Minibinder against a Micromonosporaceae flavin reductase

The starting design is a helical minibinder of 93 residues, which sits mainly with its second and third helices against a largely helical face of a flavin reductase from Micromonosporaceae.

Target: MSGSRSHIPSRPLWYCHSCPGVPWPCPPARASLLAEYADDRTALAVYLGSNLYEALADLHRLRPNPGPDAAAVFARFLAWAVPPRAPYWPEGEPSRNQRP

Starting design: NWKKELKKYIKKAIKELKKGGKAIKEFQEIAAILIIEGAYDPELRKLFIKYGKFLLKILKPKKKNFKEILIEVKKADKKEIIKFLKELLKAIK

Here is the predicted structure of the unmutated complex.
């Protein structure tokens, strides 16, 4: 058992440092982040967005043609943290033409 | 409509910076809109990819806890930040 329970990203591929082969945010990181930010969804979104930006940049640098699927990376970092049942602007669903 | 709300907070941020304020709440709202709505809108994802480096430099979210997120708006950077916000506003159409 690892002595460290830090589930932080390992760059540049953004796998979880403590869960071999598991993309960050791994299930333990998601649970920990939801608990830590239970009273501030906006702060969680900003924190995840900063990591999302760095991940997009890293993944693009590793494989620029084709670059990373931005919709998939956005969903990976954010969909579990921001409930889709209550979007900010319910003018119908956003376009999903870039989804795998 | 996310365009209307995003434009609103960008304009408020410019006004606050010109008054000598730091526009912390406005930057947080701008970032939240770009990030959260980027999960659903390809146009917003492109804007975040293009402009996100500068935005994240302003926010400097170094901690997982919101109470420890530091937002720094340096006096020397204020004119560059207003220029960035005007370019972002123009890019939204």
């Amino acid at each position: 058992m690892s002595g460290s329970r830090s589930h932080i990203p390992s760059r540049p591929l953004w796998y979880c440092h403590s869960c071999p082969g598991v993309p960050w945010p791994c299930p333990p990181a998601r649970a920990s982040l939801l608990a830590e930010y239970a009273d501030d969804r906006t702060a969680l979104a900003v924190y995840l967005g900063s990591n999302l930006y760095e991940a997009l940049a890293d993944l693009h640098r590793l494989r620029p043609n084709p670059g990373p699927d931005a919709a998939a990376v956005f969903a990976r970092f954010l969909a579990w943290a921001v409930p889709p049942r209550a979007p900010y602007w319910p003018e119908g669903e956003p376009s999903r033409n870039q989804r795998p | 409509n996310w365009k209307k709300e995003l434009k609103k907070y960008i304009k408020k941020a410019i006004k606050e910076l010109k008054k000598g304020g730091k526009a912390i709440k406005e930057f947080q709202e701008i970032a939240a809109i770009l990030i959260i709505e980027g999960a659903y809108d390809p146009e917003l994802r492109k804007l975040f990819i293009k402009y996100g480096k500068f935005l994240l430099k302003i926010l400097k979210p170094k901690k997982k806890n919101f109470k420890e997120i530091l937002i720094e708006v340096k006096k020397a950077d204020k004119k560059e930040i207003i220029k960035f916000l005007k370019e972002l506003l123009k890019a939204i159409k």

Binder I35 and I36, on helix 2, cover a nonpolar patch around target A45. Helix 3 lies along target Y53 and F74, helix 4 reaches target Y37 and A43, and binder W2 and E37 meet target W89. All structures and effects on binding described here are computational predictions, not measurements. Changes are always in the binder, and target residues are labelled as such.

1. N1->S + R45->Q changes the first residue, which grazes target W89, and a helix 3 arginine lying against target A70, A71 and F74. The variant is predicted to bind more strongly than the starting design and becomes the current lead. S1 has no steady contact and Q45 keeps only target F74, but binder A39 and L59 now reach target L78 and V46, respectively, and binder Y40 hydrogen-bonds to the backbone of target V82. The shorter glutamine may let the helices settle closer, though its effect is not isolated.

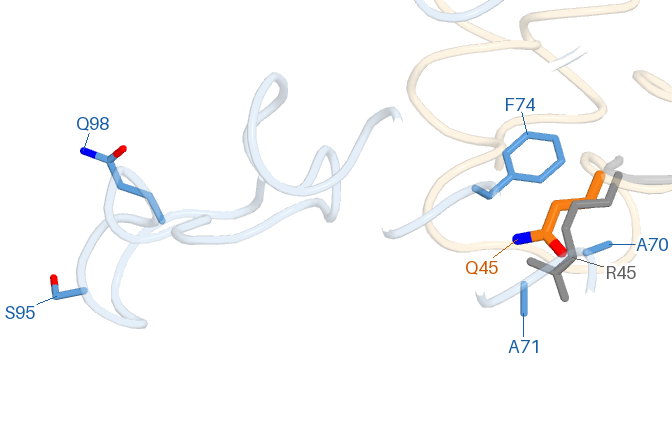
R45->Q near target A70, A71 and F74, with the old side chain gray, the new one orange and target residues blue. These views use one predicted model apiece and draw its polar contacts as dashes; the description keeps to bonds found in a majority of the models.

2. G52->I + E68->N replaces a helix 3 glycine that just reaches target Y53 and a helix 4 glutamate with no steady contact. Versus the current lead, this variant is expected to be a far weaker binder. It has no reliable pose. A branched side chain at 52 plausibly lacks room where helix 3 passes the target.

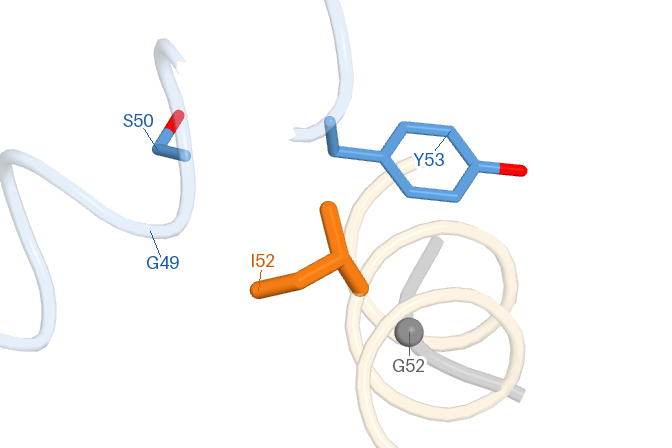
G52->I laid onto the earlier pose, beside target G49, S50 and Y53.

3. Q45->R + K64->V restores arginine where glutamine touches target F74, and replaces a loop lysine that has no steady contact in the current lead. The pair is predicted to be detrimental to binding. R45 regains target A70 and A71, and V64 finds no partner, while binder A39 and Y40 lose their packing against target L78 and V82. This fits the idea that arginine here costs contacts on helix 2.

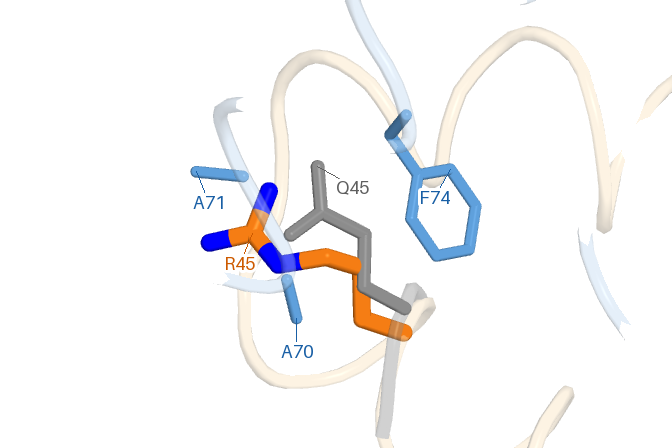
Q45->R beside target A70, A71 and F74.

4. I35->V + I36->T shrinks two helix 2 residues, the first touching target A45, V46, G49 and L78, the second target A45 and V82. The changes are computed to be unfavorable for binding. V35 keeps only target A45 and L78, and T36 only target V82. Binder F66 gains contacts while L59 and I69 lose theirs. The smaller side chains probably leave the nonpolar patch underfilled.

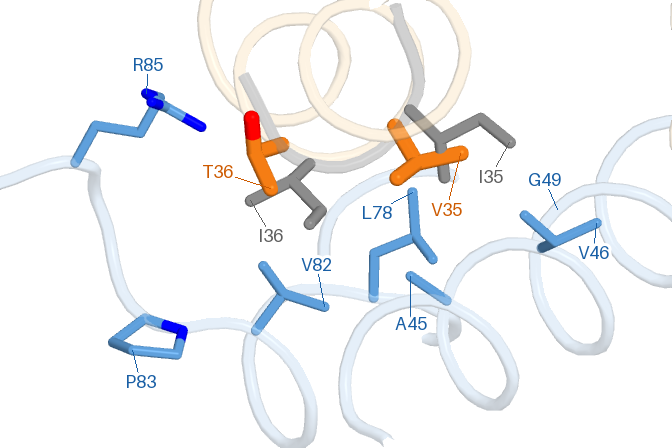
I35->V + I36->T among target A45, V46, G49, L78 and V82.

5. Consider Q45->N + L56->S, on helix 3, where the glutamine meets target F74 and the leucine covers target G49, S50 and Y53. Relative to the current lead, predicted affinity is sharply lowered. The variant cannot be placed with confidence. Losing the leucine's nonpolar surface is a likely cause, though shortening residue 45 may contribute.

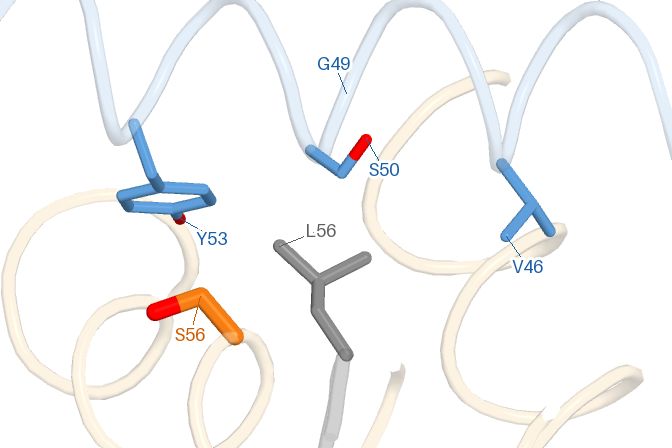
L56->S beside target V46, G49, S50 and Y53.

6. P61->L + K62->M alters a loop in which the proline rests on target V46 and the lysine has no steady partner. The variant is modelled as binding less strongly than the current lead. The pose shifts, neither new residue holds a contact, and binder A39 and I69 leave target L78 and A43. Proline's rigidity may help keep the loop in a shape that fits.

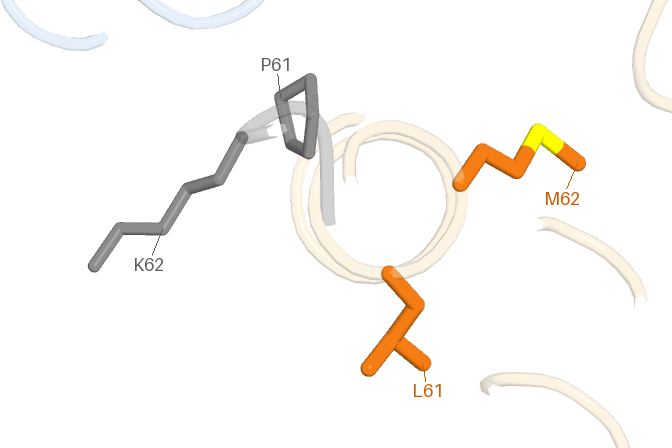
P61->L + K62->M, with the old binder laid onto the new pose and no target residue near enough to draw.

7. I49->A + K64->V trims a helix 3 isoleucine that brushes target Y53, L56 and A70, and again replaces the unengaged loop lysine. Versus the current lead, this is predicted to be the weaker binder. No dependable pose emerges, and the light original contacts do not explain the loss.

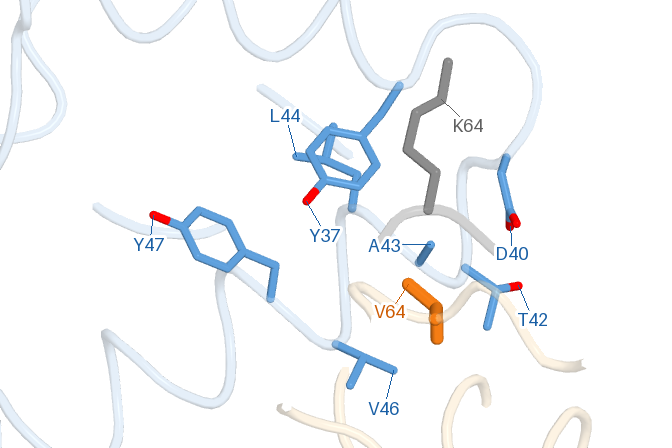
K64->V laid onto the earlier pose, near target Y37, D40, A43 and Y47.

8. A31->S + Q45->V changes a helix 2 alanine at the edge of target V46 and the glutamine on target F74. Relative to the current lead, the pair is expected to be highly detrimental to binding. Its placement is uncertain. Serine and valine both favor helices less than the residues they replace, which may contribute.

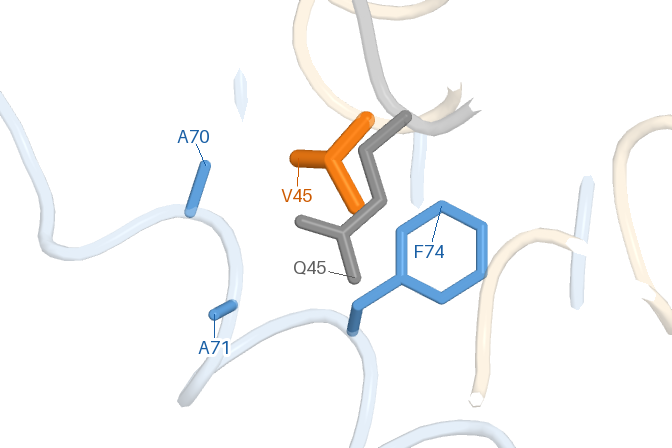
Q45->V beside target A70, A71 and F74.

9. Q45->R + F48->D + K64->V repeats variant 3 and also replaces the helix 3 phenylalanine that sits among target G49, L52, Y53 and F74. The combination is computed to be very unfavorable for binding. It gives no trustworthy pose. Since variant 3 loses less, F48->D likely accounts for the extra damage, by putting a charge where an aromatic ring fills a nonpolar site.

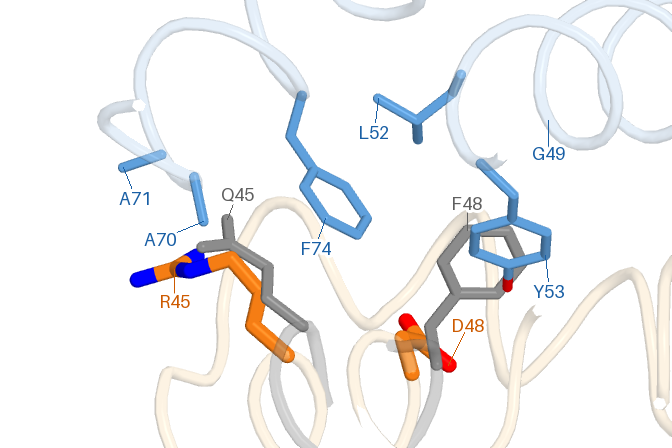
F48->D and Q45->R among target G49, L52, Y53, A70, A71 and F74.

10. Consider I36->L + L56->Q, where the isoleucine touches target A45 and V82 and the leucine target G49, S50 and Y53. Modelled affinity is lowered relative to the current lead. L36 adds target R85, and Q56 hydrogen-bonds to target S50 and E54, but binder Y40 loses its hydrogen bond and binder L59 leaves target V46. The new polar bonds may not repay the cost of shedding water and losing nonpolar packing.

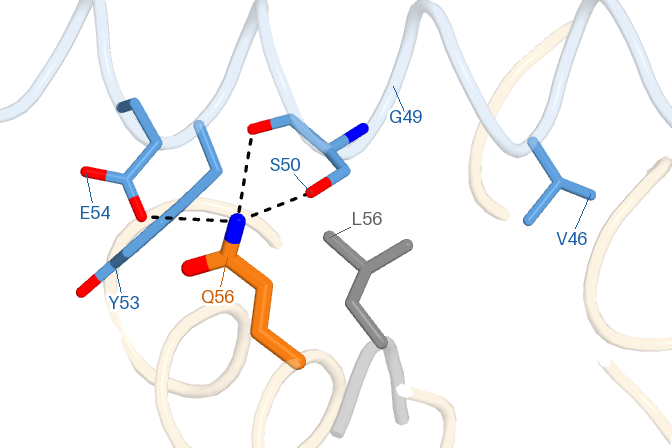
L56->Q beside target S50, Y53 and E54.

11. E37->K + Y40->F changes two helix 2 residues. The glutamate grazes target R85, while the tyrosine lies against target V82, P83 and P84 and hydrogen-bonds to the backbone of the first. The variant is predicted to bind about as strongly as the current lead and is not carried forward. K37 meets target A86, and F40 target A79 and V82. The tyrosine's hydrogen bond appears dispensable, perhaps offset by the new packing.

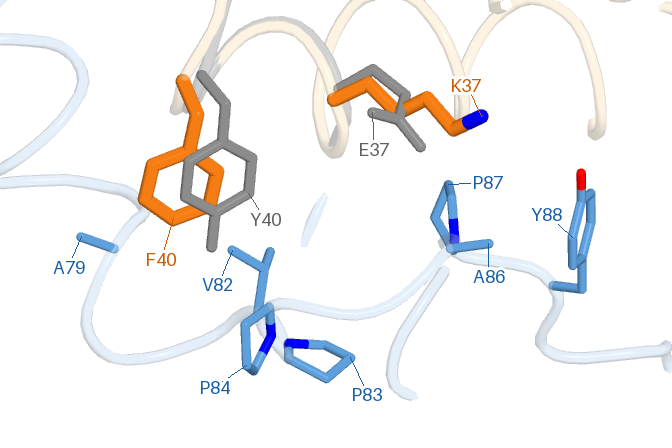
Y40->F and E37->K near target A79, V82, P83, P84 and A86.

12. G38->D + L56->I replaces a helix 2 glycine that lightly touches target F74 and the leucine over target G49, S50 and Y53. Versus the current lead, this is expected to be a much weaker binder. Its pose is unresolved. A charge beside the target's aromatic ring or a poorly fitting branch at 56 could be responsible.

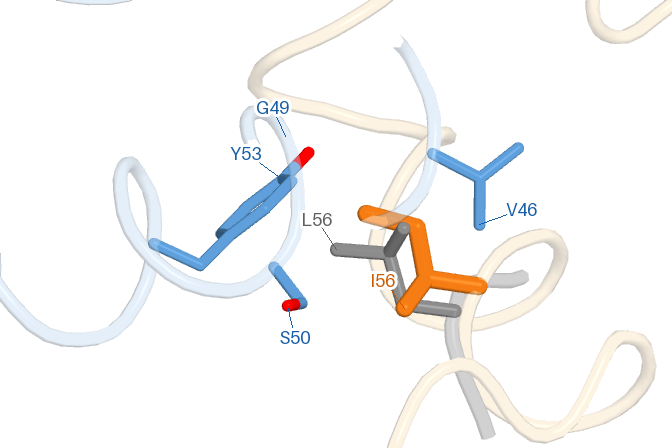
L56->I beside target V46, G49, S50 and Y53.

13. I36->M + E37->R + Y40->F changes the isoleucine on target A45 and V82, the glutamate near target R85 and the tyrosine along target V82 to P84. The set is predicted to be beneficial for binding, and the variant becomes the current lead. M36 adds target T42, R37 lies against target Y88 and P90, and F40 meets target A79, V82 and W89. Binder I49 gains target F74 and a backbone hydrogen bond to target Y53. As Y40->F also appears in the neutral variant 11, the reach of M36 or R37 may make the difference.

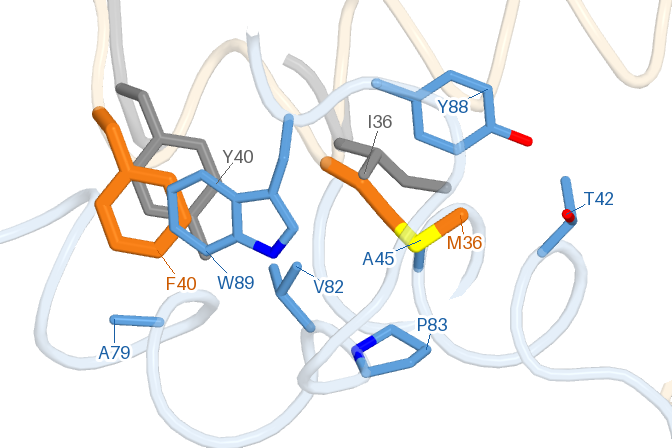
I36->M and Y40->F among target T42, A45, A79, V82 and W89.

14. R37->E + G52->I removes the arginine on target Y88 and P90 and the glycine whose backbone now hydrogen-bonds to target Y53. The pair is computed to be strongly unfavorable for binding. No convincing pose is found. Both variants carrying G52->I fare this way, which suggests crowding at 52, although neither tests it alone.

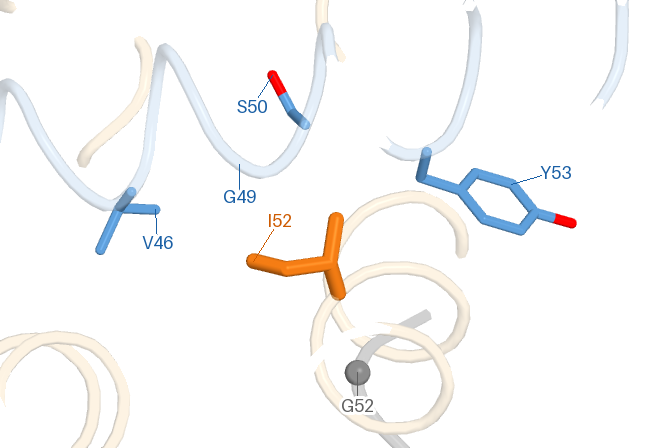
G52->I beside target V46, G49, S50 and Y53.

15. Consider A32->L + L56->F, where the helix 2 alanine skims target T42 and Y88 and the leucine now covers target V46, S50 and Y53. Predicted affinity is raised, and the variant becomes the current lead. L32 rests on target T42, and F56 adds target G49 to the leucine's contacts. Binder Q28 gains a hydrogen bond to target T42 and binder M36 reaches target A81, while binder I35 loses target V46 and binder I49 its hydrogen bond. The larger nonpolar side chains probably fill the interface more completely.

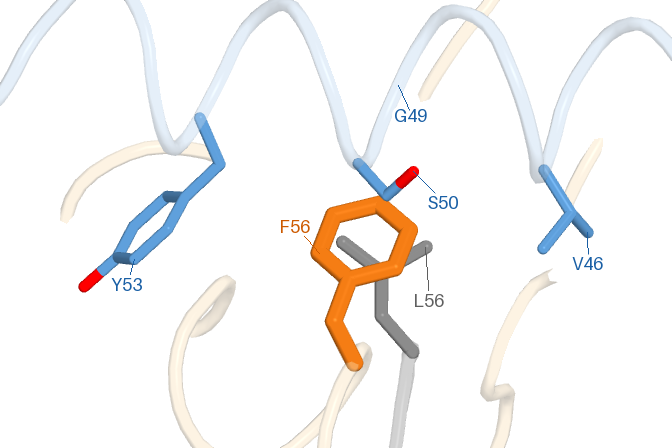
L56->F beside target V46, G49, S50 and Y53.

16. Q28->E + I35->A changes the helix 2 glutamine hydrogen-bonded to target T42 and the isoleucine on target A45 and L78. The variant is predicted to bind far less strongly than the current lead. E28 still touches target T42 but without the hydrogen bond, and A35 keeps only target A45. Binder A39 and I49 lose target L78 and F74, though binder Q45 gains target A71. As in variant 4, a smaller residue at 35 likely leaves a gap, and the lost bond may add to the cost.

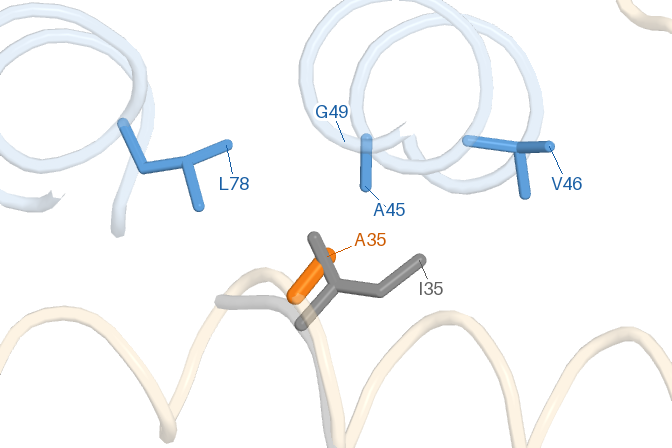
I35->A among target A45, V46, G49 and L78.

The best design overall is variant 15, carrying N1->S + A32->L + I36->M + E37->R + Y40->F + R45->Q + L56->F. It is predicted to bind far better than the start, with a confidently modelled interface.

Final design: SWKKELKKYIKKAIKELKKGGKAIKEFQEIALILIMRGAFDPELQKLFIKYGKFLFKILKPKKKNFKEILIEVKKADKKEIIKFLKELLKAIK

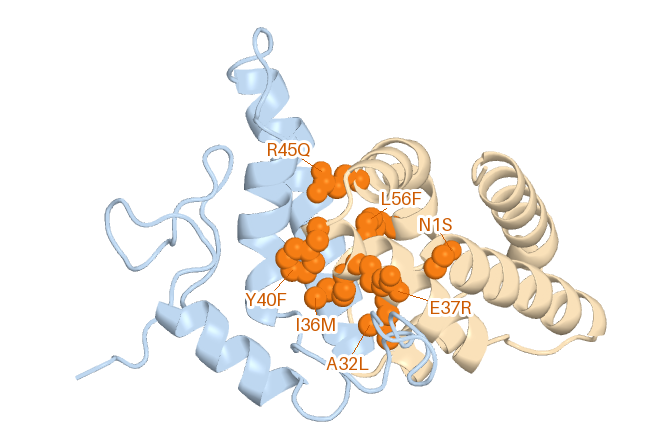
The final complex, with the target pale blue, the binder pale orange and side chains that differ from the start as orange spheres.

Against this target, the predictions favor broad nonpolar packing from two helices. On binder helix 2, that means sizeable hydrophobic residues (L32, I35, M36 and F40) over target T42, A45, L78, A79, A81 and V82, with binder Q28 hydrogen-bonding at the edge. On helix 3, they favor aromatic F48 and F56 around target G49 and Y53, binder Q45 and I49 against target F74, and glycine at 52. Binder L59, P61, F66 and I69 surround target V46, and binder K64 forms a salt bridge with target E36.

The predictions disfavor smaller residues at 35 and 49, bulk at 52, aspartate at 38 or 48, polar residues at 56 and loss of the proline at 61. Most of these preferences are inferred from changes made together.